A valine on one of the target's helices stood out at this site, with side chains from the nanobody's framework and CDR3 gathered around it. The target was a signal recognition particle SRP54 helical bundle domain-containing protein from Candidatus Marsarchaeota. All structures and outcomes here were computed from predicted models of the interface, not measured.

Target sequence: MGAVLKSSEFVKEVEQALADVIGSVSASVVVQQALARAERIQSFPEVFEELCNSLFGTSSGVLIKEVTKTIAKKRGIVRANISLKELFDTISQKTL

Starting nanobody: EVQLVESGGGLVQPGGSLTLSCAASGSIISGSVLAWYRQAPGKKRELVAGILKLGSTIYADSVKGRFTISRDNAKNSVYLQMNSLRAEDTAVYYCAVQGLGFGSKEHWGQGTLVTVSS

Predicted starting complex, target first:
Amino acid sequence: MGAVLKSSEFVKEVEQALADVIGSVSASVVVQQALARAERIQSFPEVFEELCNSLFGTSSGVLIKEVTKTIAKKRGIVRANISLKELFDTISQKTL
Amino acid sequence: EVQLVESGGGLVQPGGSLTLSCAASGSIISGSVLAWYRQAPGKKRELVAGILKLGSTIYADSVKGRFTISRDNAKNSVYLQMNSLRAEDTAVYYCAVQGLGFGSKEHWGQGTLVTVSS
Repeated sequence: MGAVLKSSEFVKEVEQALADVIGSVSASVVVQQALARAERIQSFPEVFEELCNSLFGTSSGVLIKEVTKTIAKKRGIVRANISLKELFDTISQKTL
Repeated sequence: EVQLVESGGGLVQPGGSLTLSCAASGSIISGSVLAWYRQAPGKKRELVAGILKLGSTIYADSVKGRFTISRDNAKNSVYLQMNSLRAEDTAVYYCAVQGLGFGSKEHWGQGTLVTVSS
């Protein structure tokens, strides 16, 4: 239950960060497609990255990095090169 | 510049059907992300259905199996077929179109009211 709520918060943060770059309509549809494709919520980061690669081609790496940096900054995580998967694992599984 | 005009809303009984249409004034539909949103009284606007550029569709859980989004590039239009309508589907429905890319502009229609009531 707690991990599910933290995972849903992460998904919303990905959507918000993505919207800052590509706009809210596109972000909502892309994130919902990634959710629909993921068999489990734990797969969301990888499925989202795969979908971004398919949709954005050469821009996908920059886009994913911007999304990851935005969430890390909001959460006070000051680590260079943290991946989106690492960030998801940190947020969804830890308690304070 | 680009305008979206929704039509097809109205009063319908529970269990009924409606088709919403959204016509664009420019050739924006074929290369864009397409979506229908709705806003019920006292609620935030929510995504109902969407189409990605390559034809992949998504639906809110509340409408899966009942609603179908589609597009017609030749008519520069997007549609929402709504079947098995329920009272909770009562809302203003908005068409939205946005290019897939950095800084792409959002285009929204004015909305069309769907009321599901006896």

Numbering runs sequentially along each chain, not by an antibody scheme. The valine was the target's Val25, surrounded by the binder's Tyr37, Ala96, Gln98, Glu106 and Trp108, while CDR2 lay further along the helix. Each variant was built on the best design so far, the current lead, which at first was the starting nanobody.

## Glutamine 98 to serine

The binder's Gln98, in CDR3, hydrogen-bonded to the target backbone at Ile22, Val25 and Ser26, and to the Ser26 side chain. Changing it to serine made for a worse predicted binder, and the edit was dropped. The variant had no reliable pose. Serine is also polar, but was probably too short to reach the groups that the glutamine amide had bridged.

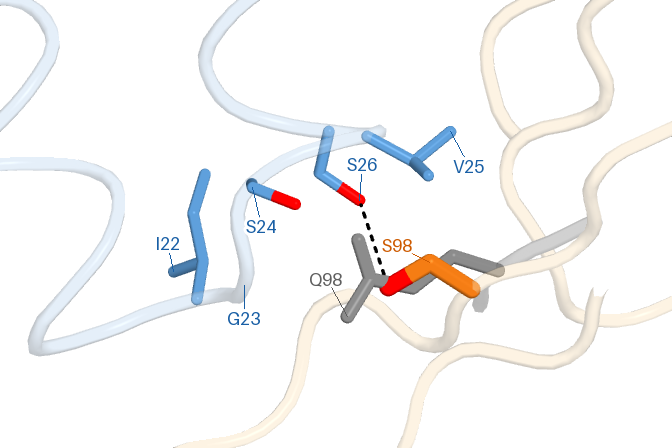
Glutamine 98 to serine beside target residues Ile22 to Ser26, with the old side chain in gray, the new one in orange and the target in blue. Dashes in these pictures mark polar contacts in a single prediction; a bond that most other predictions lack is treated as absent in the text.

## Leucine 52 to arginine

Leu52, in CDR2, rested against the target's Val29, Gln33 and Leu55. In predicted binding, the arginine variant fell far below the current lead. It could not be placed with confidence, likely because a long, charged side chain was a poor match for this largely nonpolar patch.

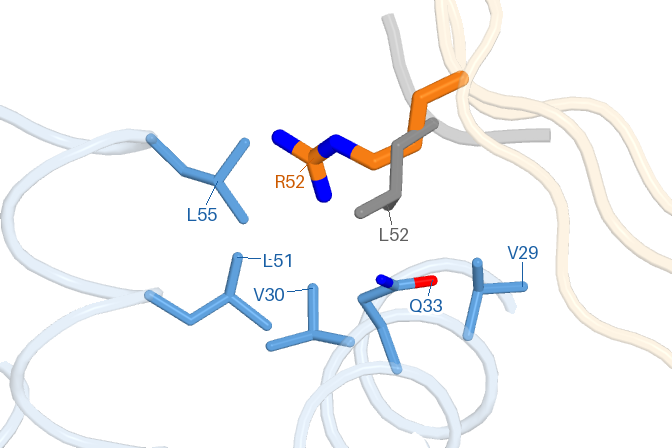
Leucine 52 to arginine, laid onto the earlier design's pose, with target Val29, Val30, Gln33, Leu51 and Leu55.

## Leucine 52 to isoleucine

The same leucine, on the same patch, was next changed to its isomer. The predicted call was no real difference, so leucine stayed. Isoleucine still met the target's Val29, Gln33 and Leu55, suggesting that hydrophobic bulk mattered more here than where the side chain branched.

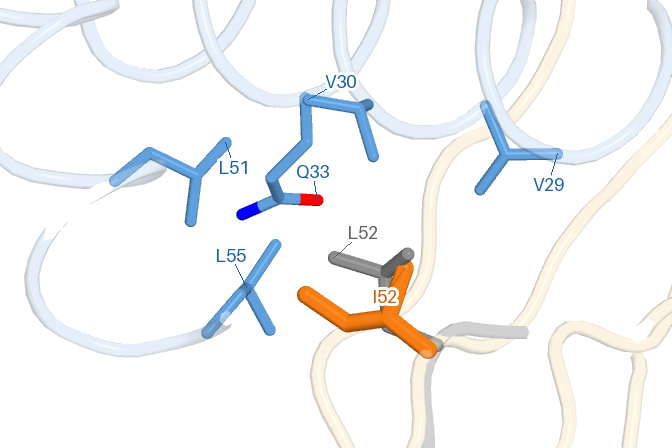
Leucine 52 to isoleucine among target Val29, Val30, Gln33, Leu51 and Leu55.

## Isoleucine 58 to valine

Ile58, also in CDR2, lay across the target's Gln32 and Gln33. Trimming it to valine came out better in the prediction, and this variant became the current lead. Valine kept both contacts. Elsewhere, hydrogen bonds appeared from the binder's Tyr37 to target Ser28 and from its Tyr59 backbone to target Gln32, while its Gln98 stopped packing against Ser26. The smaller side chain may have let this particular design settle differently on the helix.

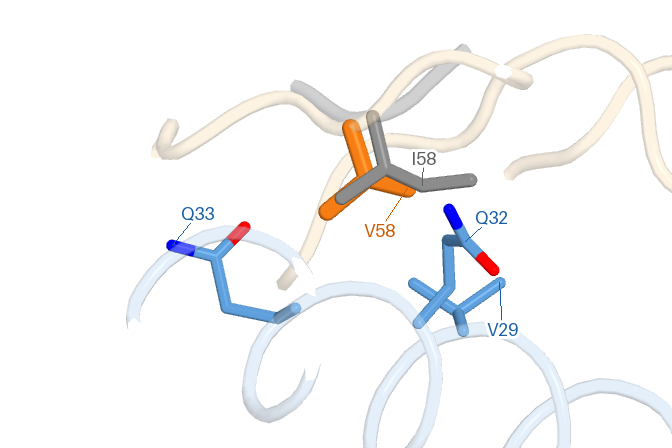
Isoleucine 58 to valine with target Val29, Gln32 and Gln33.

## Tyrosine 59 to arginine

The binder's Tyr59 touched the target through that backbone hydrogen bond to Gln32. Arginine here made for an essentially unchanged predicted binder and was not kept. It formed no lasting contact with the target, so the hydrogen bond had probably contributed little.

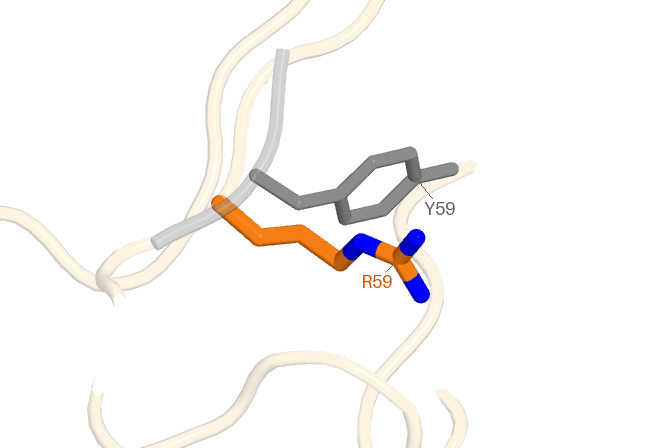
Tyrosine 59 to arginine, with no target residue near enough to draw.

## Glutamate 106 to aspartate

Glu106, in CDR3, hydrogen-bonded to the backbone and side chain of the target's Ser24 and leaned on Val25. The aspartate variant's computed binding underperformed the current lead by a wide margin, and no dependable pose emerged. Aspartate has the same charge but is one methylene shorter, which pointed to reach as the requirement.

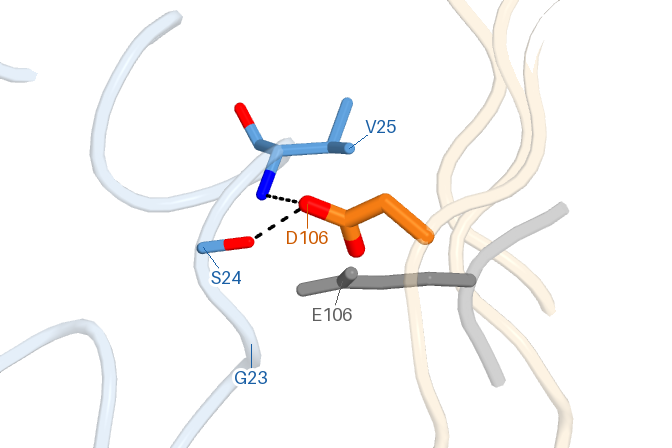
Glutamate 106 to aspartate near target Gly23, Ser24 and Val25.

## Alanine 96 to isoleucine

Ala96, at the base of CDR3, set its methyl group against the target's Val25. Isoleucine was predicted to reduce binding sharply. The model gave no trustworthy placement for it. With Val25 already closely surrounded, there was presumably no room for a larger, branched side chain, however hydrophobic.

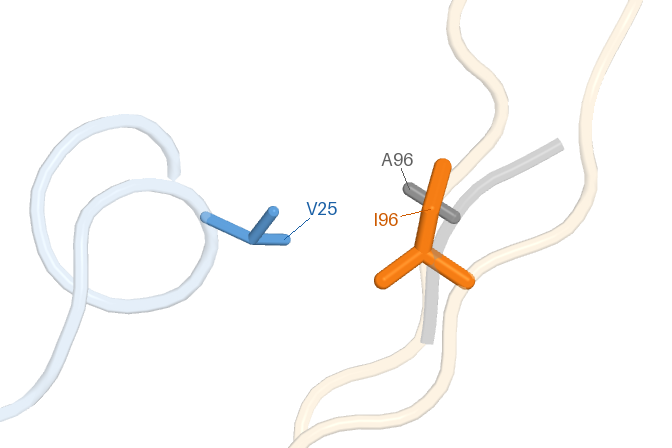
Alanine 96 to isoleucine next to target Val25.

## Valine 58 to methionine

The binder's Val58, against target Gln32 and Gln33, was lengthened to methionine. The computed call was far worse. Methionine still touched both glutamines, but the binder's Tyr59 lost its bond to Gln32, and its Leu100 came away from target Leu55. Since that bond had seemed dispensable, the likelier problem was a long side chain disturbing the fit as far away as CDR3.

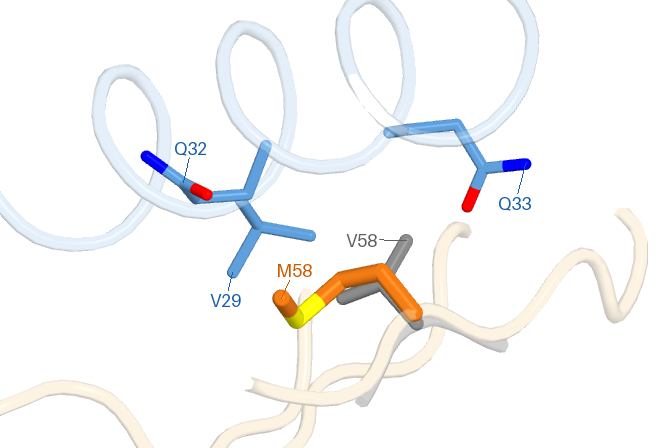
Valine 58 to methionine with target Val29, Gln32 and Gln33.

## Glutamine 98 to phenylalanine

In the current lead, Gln98 sat against the target's Gly23 and Val25 and hydrogen-bonded to Val25 and Ser26. Phenylalanine made for a much worse predicted binder, whose position on the target was uncertain. The ring could not replace the amide's hydrogen bonds and may have crowded the site. Taken with serine, this suggested a need for both length and polarity.

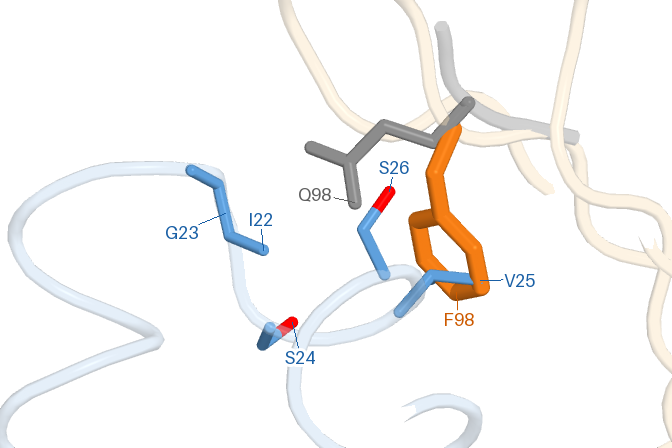
Glutamine 98 to phenylalanine, laid onto the earlier design's pose, beside target Ile22 to Ser26.

## Glycine 99 to proline

Gly99, in CDR3, made a backbone hydrogen bond to the target's Ser26. The proline variant outperformed the current lead in predicted binding and replaced it. Proline, which has no backbone NH to donate, only grazed Ser26. The binder's Leu52 gained contacts with target Val30 and Leu51, and its Phe102 reached target Phe56. Meanwhile the hydrogen bonds from binder Tyr37 and Tyr59 disappeared, as did the contact of binder Leu47 with Gln32. Proline may have stiffened the loop in a shape that favored nonpolar packing enough to outweigh those losses.

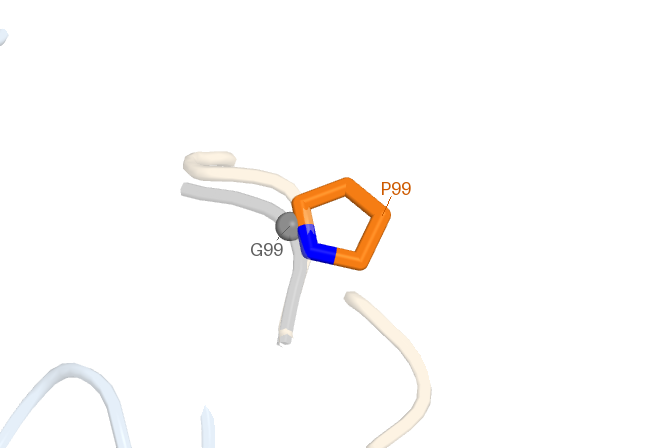
Glycine 99 to proline, with no target residue near enough to draw.

## Valine 33 to leucine

Val33, in CDR1, was nestled against the target's Val25, Ser26 and Val29. Leucine was predicted to weaken binding greatly. No convincing pose was found, and the extra carbon may simply have held the helix off the nanobody's face.

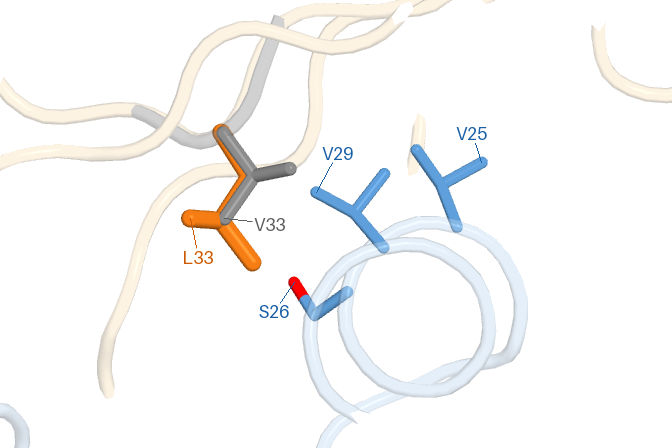
Valine 33 to leucine, laid onto the earlier design's pose, with target Val25, Ser26 and Val29.

## Valine 58 to isoleucine

The binder's Val58, still on target Gln32 and Gln33, was returned to isoleucine, now with Pro99 present. The predicted call was about the same, and valine stayed. Isoleucine touched the same glutamines. Valine's earlier advantage thus seemed to depend on its background, perhaps because the proline had already changed how the binder sat.

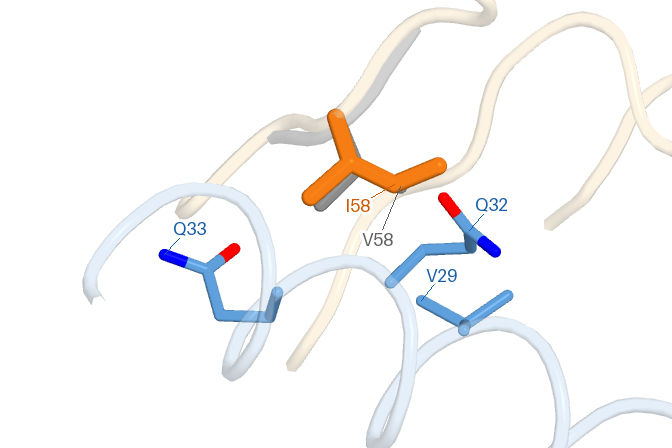
Valine 58 to isoleucine with target Val29, Gln32 and Gln33.

## Glycine 50 to lysine

Gly50, in CDR2, made only glancing contact with the target's Val29. Lysine made for a far poorer predicted binder, with no well-defined pose. The glycine probably left space for the helix, which a long, charged side chain would have obstructed.

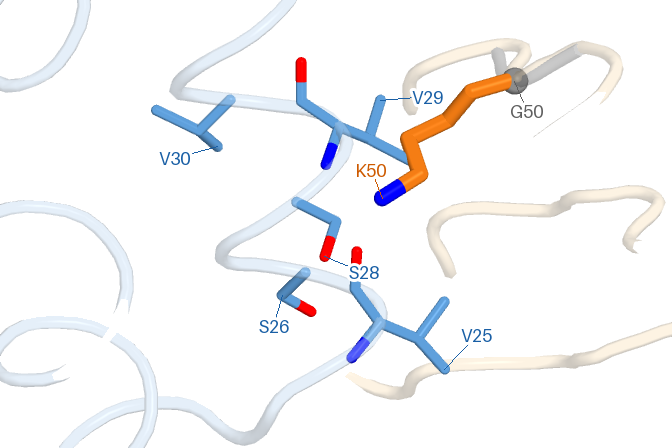
Glycine 50 to lysine, laid onto the earlier design's pose, with target Val25, Ser26, Ser28, Val29 and Val30.

## Leucine 54 to aspartate

Leu54, in CDR2, had no persistent contact with the target. The aspartate variant's modelled binding surpassed that of the current lead, and the edit was carried forward. Asp54 formed a salt bridge with the target's Arg37. The binder's Thr57 also gained a backbone hydrogen bond to Gln33, while its Leu52 lost touch with Val30. The gain most plausibly came from turning an idle hydrophobic residue into a charge partner at the edge of the site.

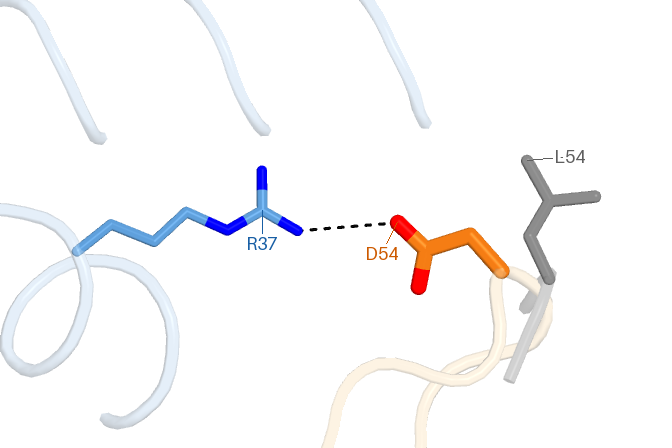
Leucine 54 to aspartate with target Arg37.

## Leucine 52 to lysine

The binder's Leu52, lying on target Val29, Gln33 and Leu55, was changed to lysine. The prediction was a steep drop in binding, and the variant could not be reliably positioned. As with arginine, the likely cost was burying a charge where leucine and isoleucine had both fitted.

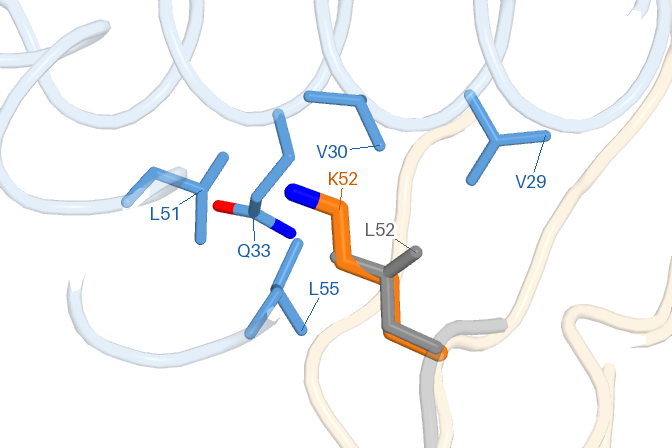
Leucine 52 to lysine, laid onto the earlier design's pose, with target Val29, Val30, Gln33, Leu51 and Leu55.

## Glycine 101 to arginine

Gly101, in CDR3, brushed the target's Val21, Ile22 and Phe56. With arginine, the computed call was no appreciable difference, so glycine remained. Arginine touched the same residues just as lightly, while binder Gln98 regained its packing against Ser26 and binder Val33 lost contact with Val25. The new side chain probably pointed toward solvent, where its charge mattered little.

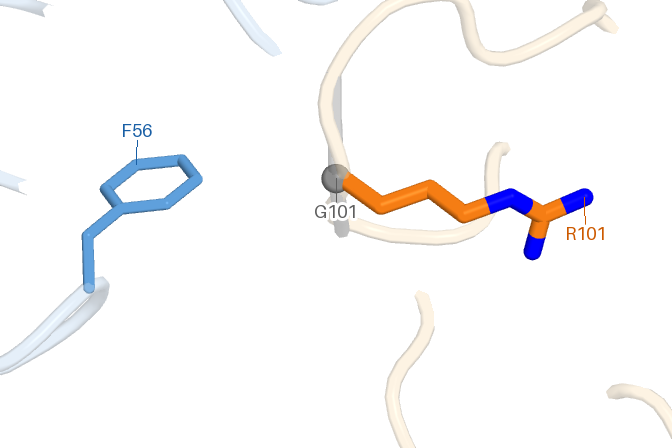
Glycine 101 to arginine near target Phe56.

## The overall best design

The best design combined isoleucine 58 to valine, glycine 99 to proline and leucine 54 to aspartate. It was predicted to bind far better than the start, and its interface was modelled with confidence.

Final sequence: EVQLVESGGGLVQPGGSLTLSCAASGSIISGSVLAWYRQAPGKKRELVAGILKDGSTVYADSVKGRFTISRDNAKNSVYLQMNSLRAEDTAVYYCAVQPLGFGSKEHWGQGTLVTVSS

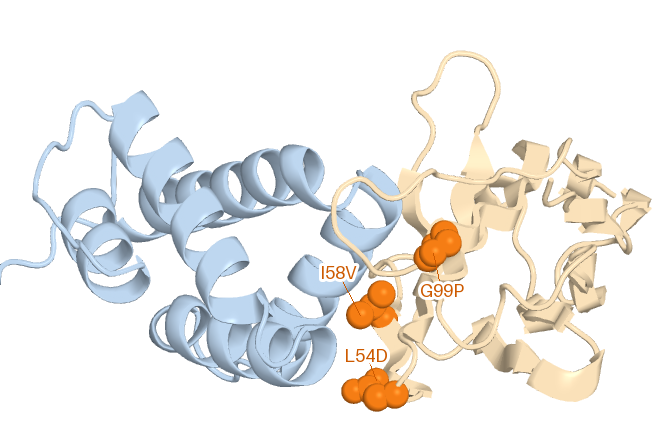
The whole final complex, with the target in pale blue, the binder in pale orange and the side chains that differ from the start as orange spheres.

## What the predictions favored

Around the target's Val25, the predictions favored a close fit from the binder's Val33, Tyr37, Ala96 and Trp108, with no added bulk at 33 or 96. Beside these, Gln98 and Glu106 supplied polar groups on side chains long enough to reach the target backbone. Proline was preferred at 99, ahead of Leu100 and Phe102, which covered the target's nonpolar surface around Leu55, Phe56 and Leu63 but were never varied.

In CDR2, the preference was for glycine at 50, leucine or isoleucine at 52, a compact branched residue at 58, and aspartate at 54 facing the target's Arg37. The changes to avoid were long, positively charged side chains at 50 or 52, methionine at 58, an aromatic ring at 98, and shortened polar side chains at 98 or 106.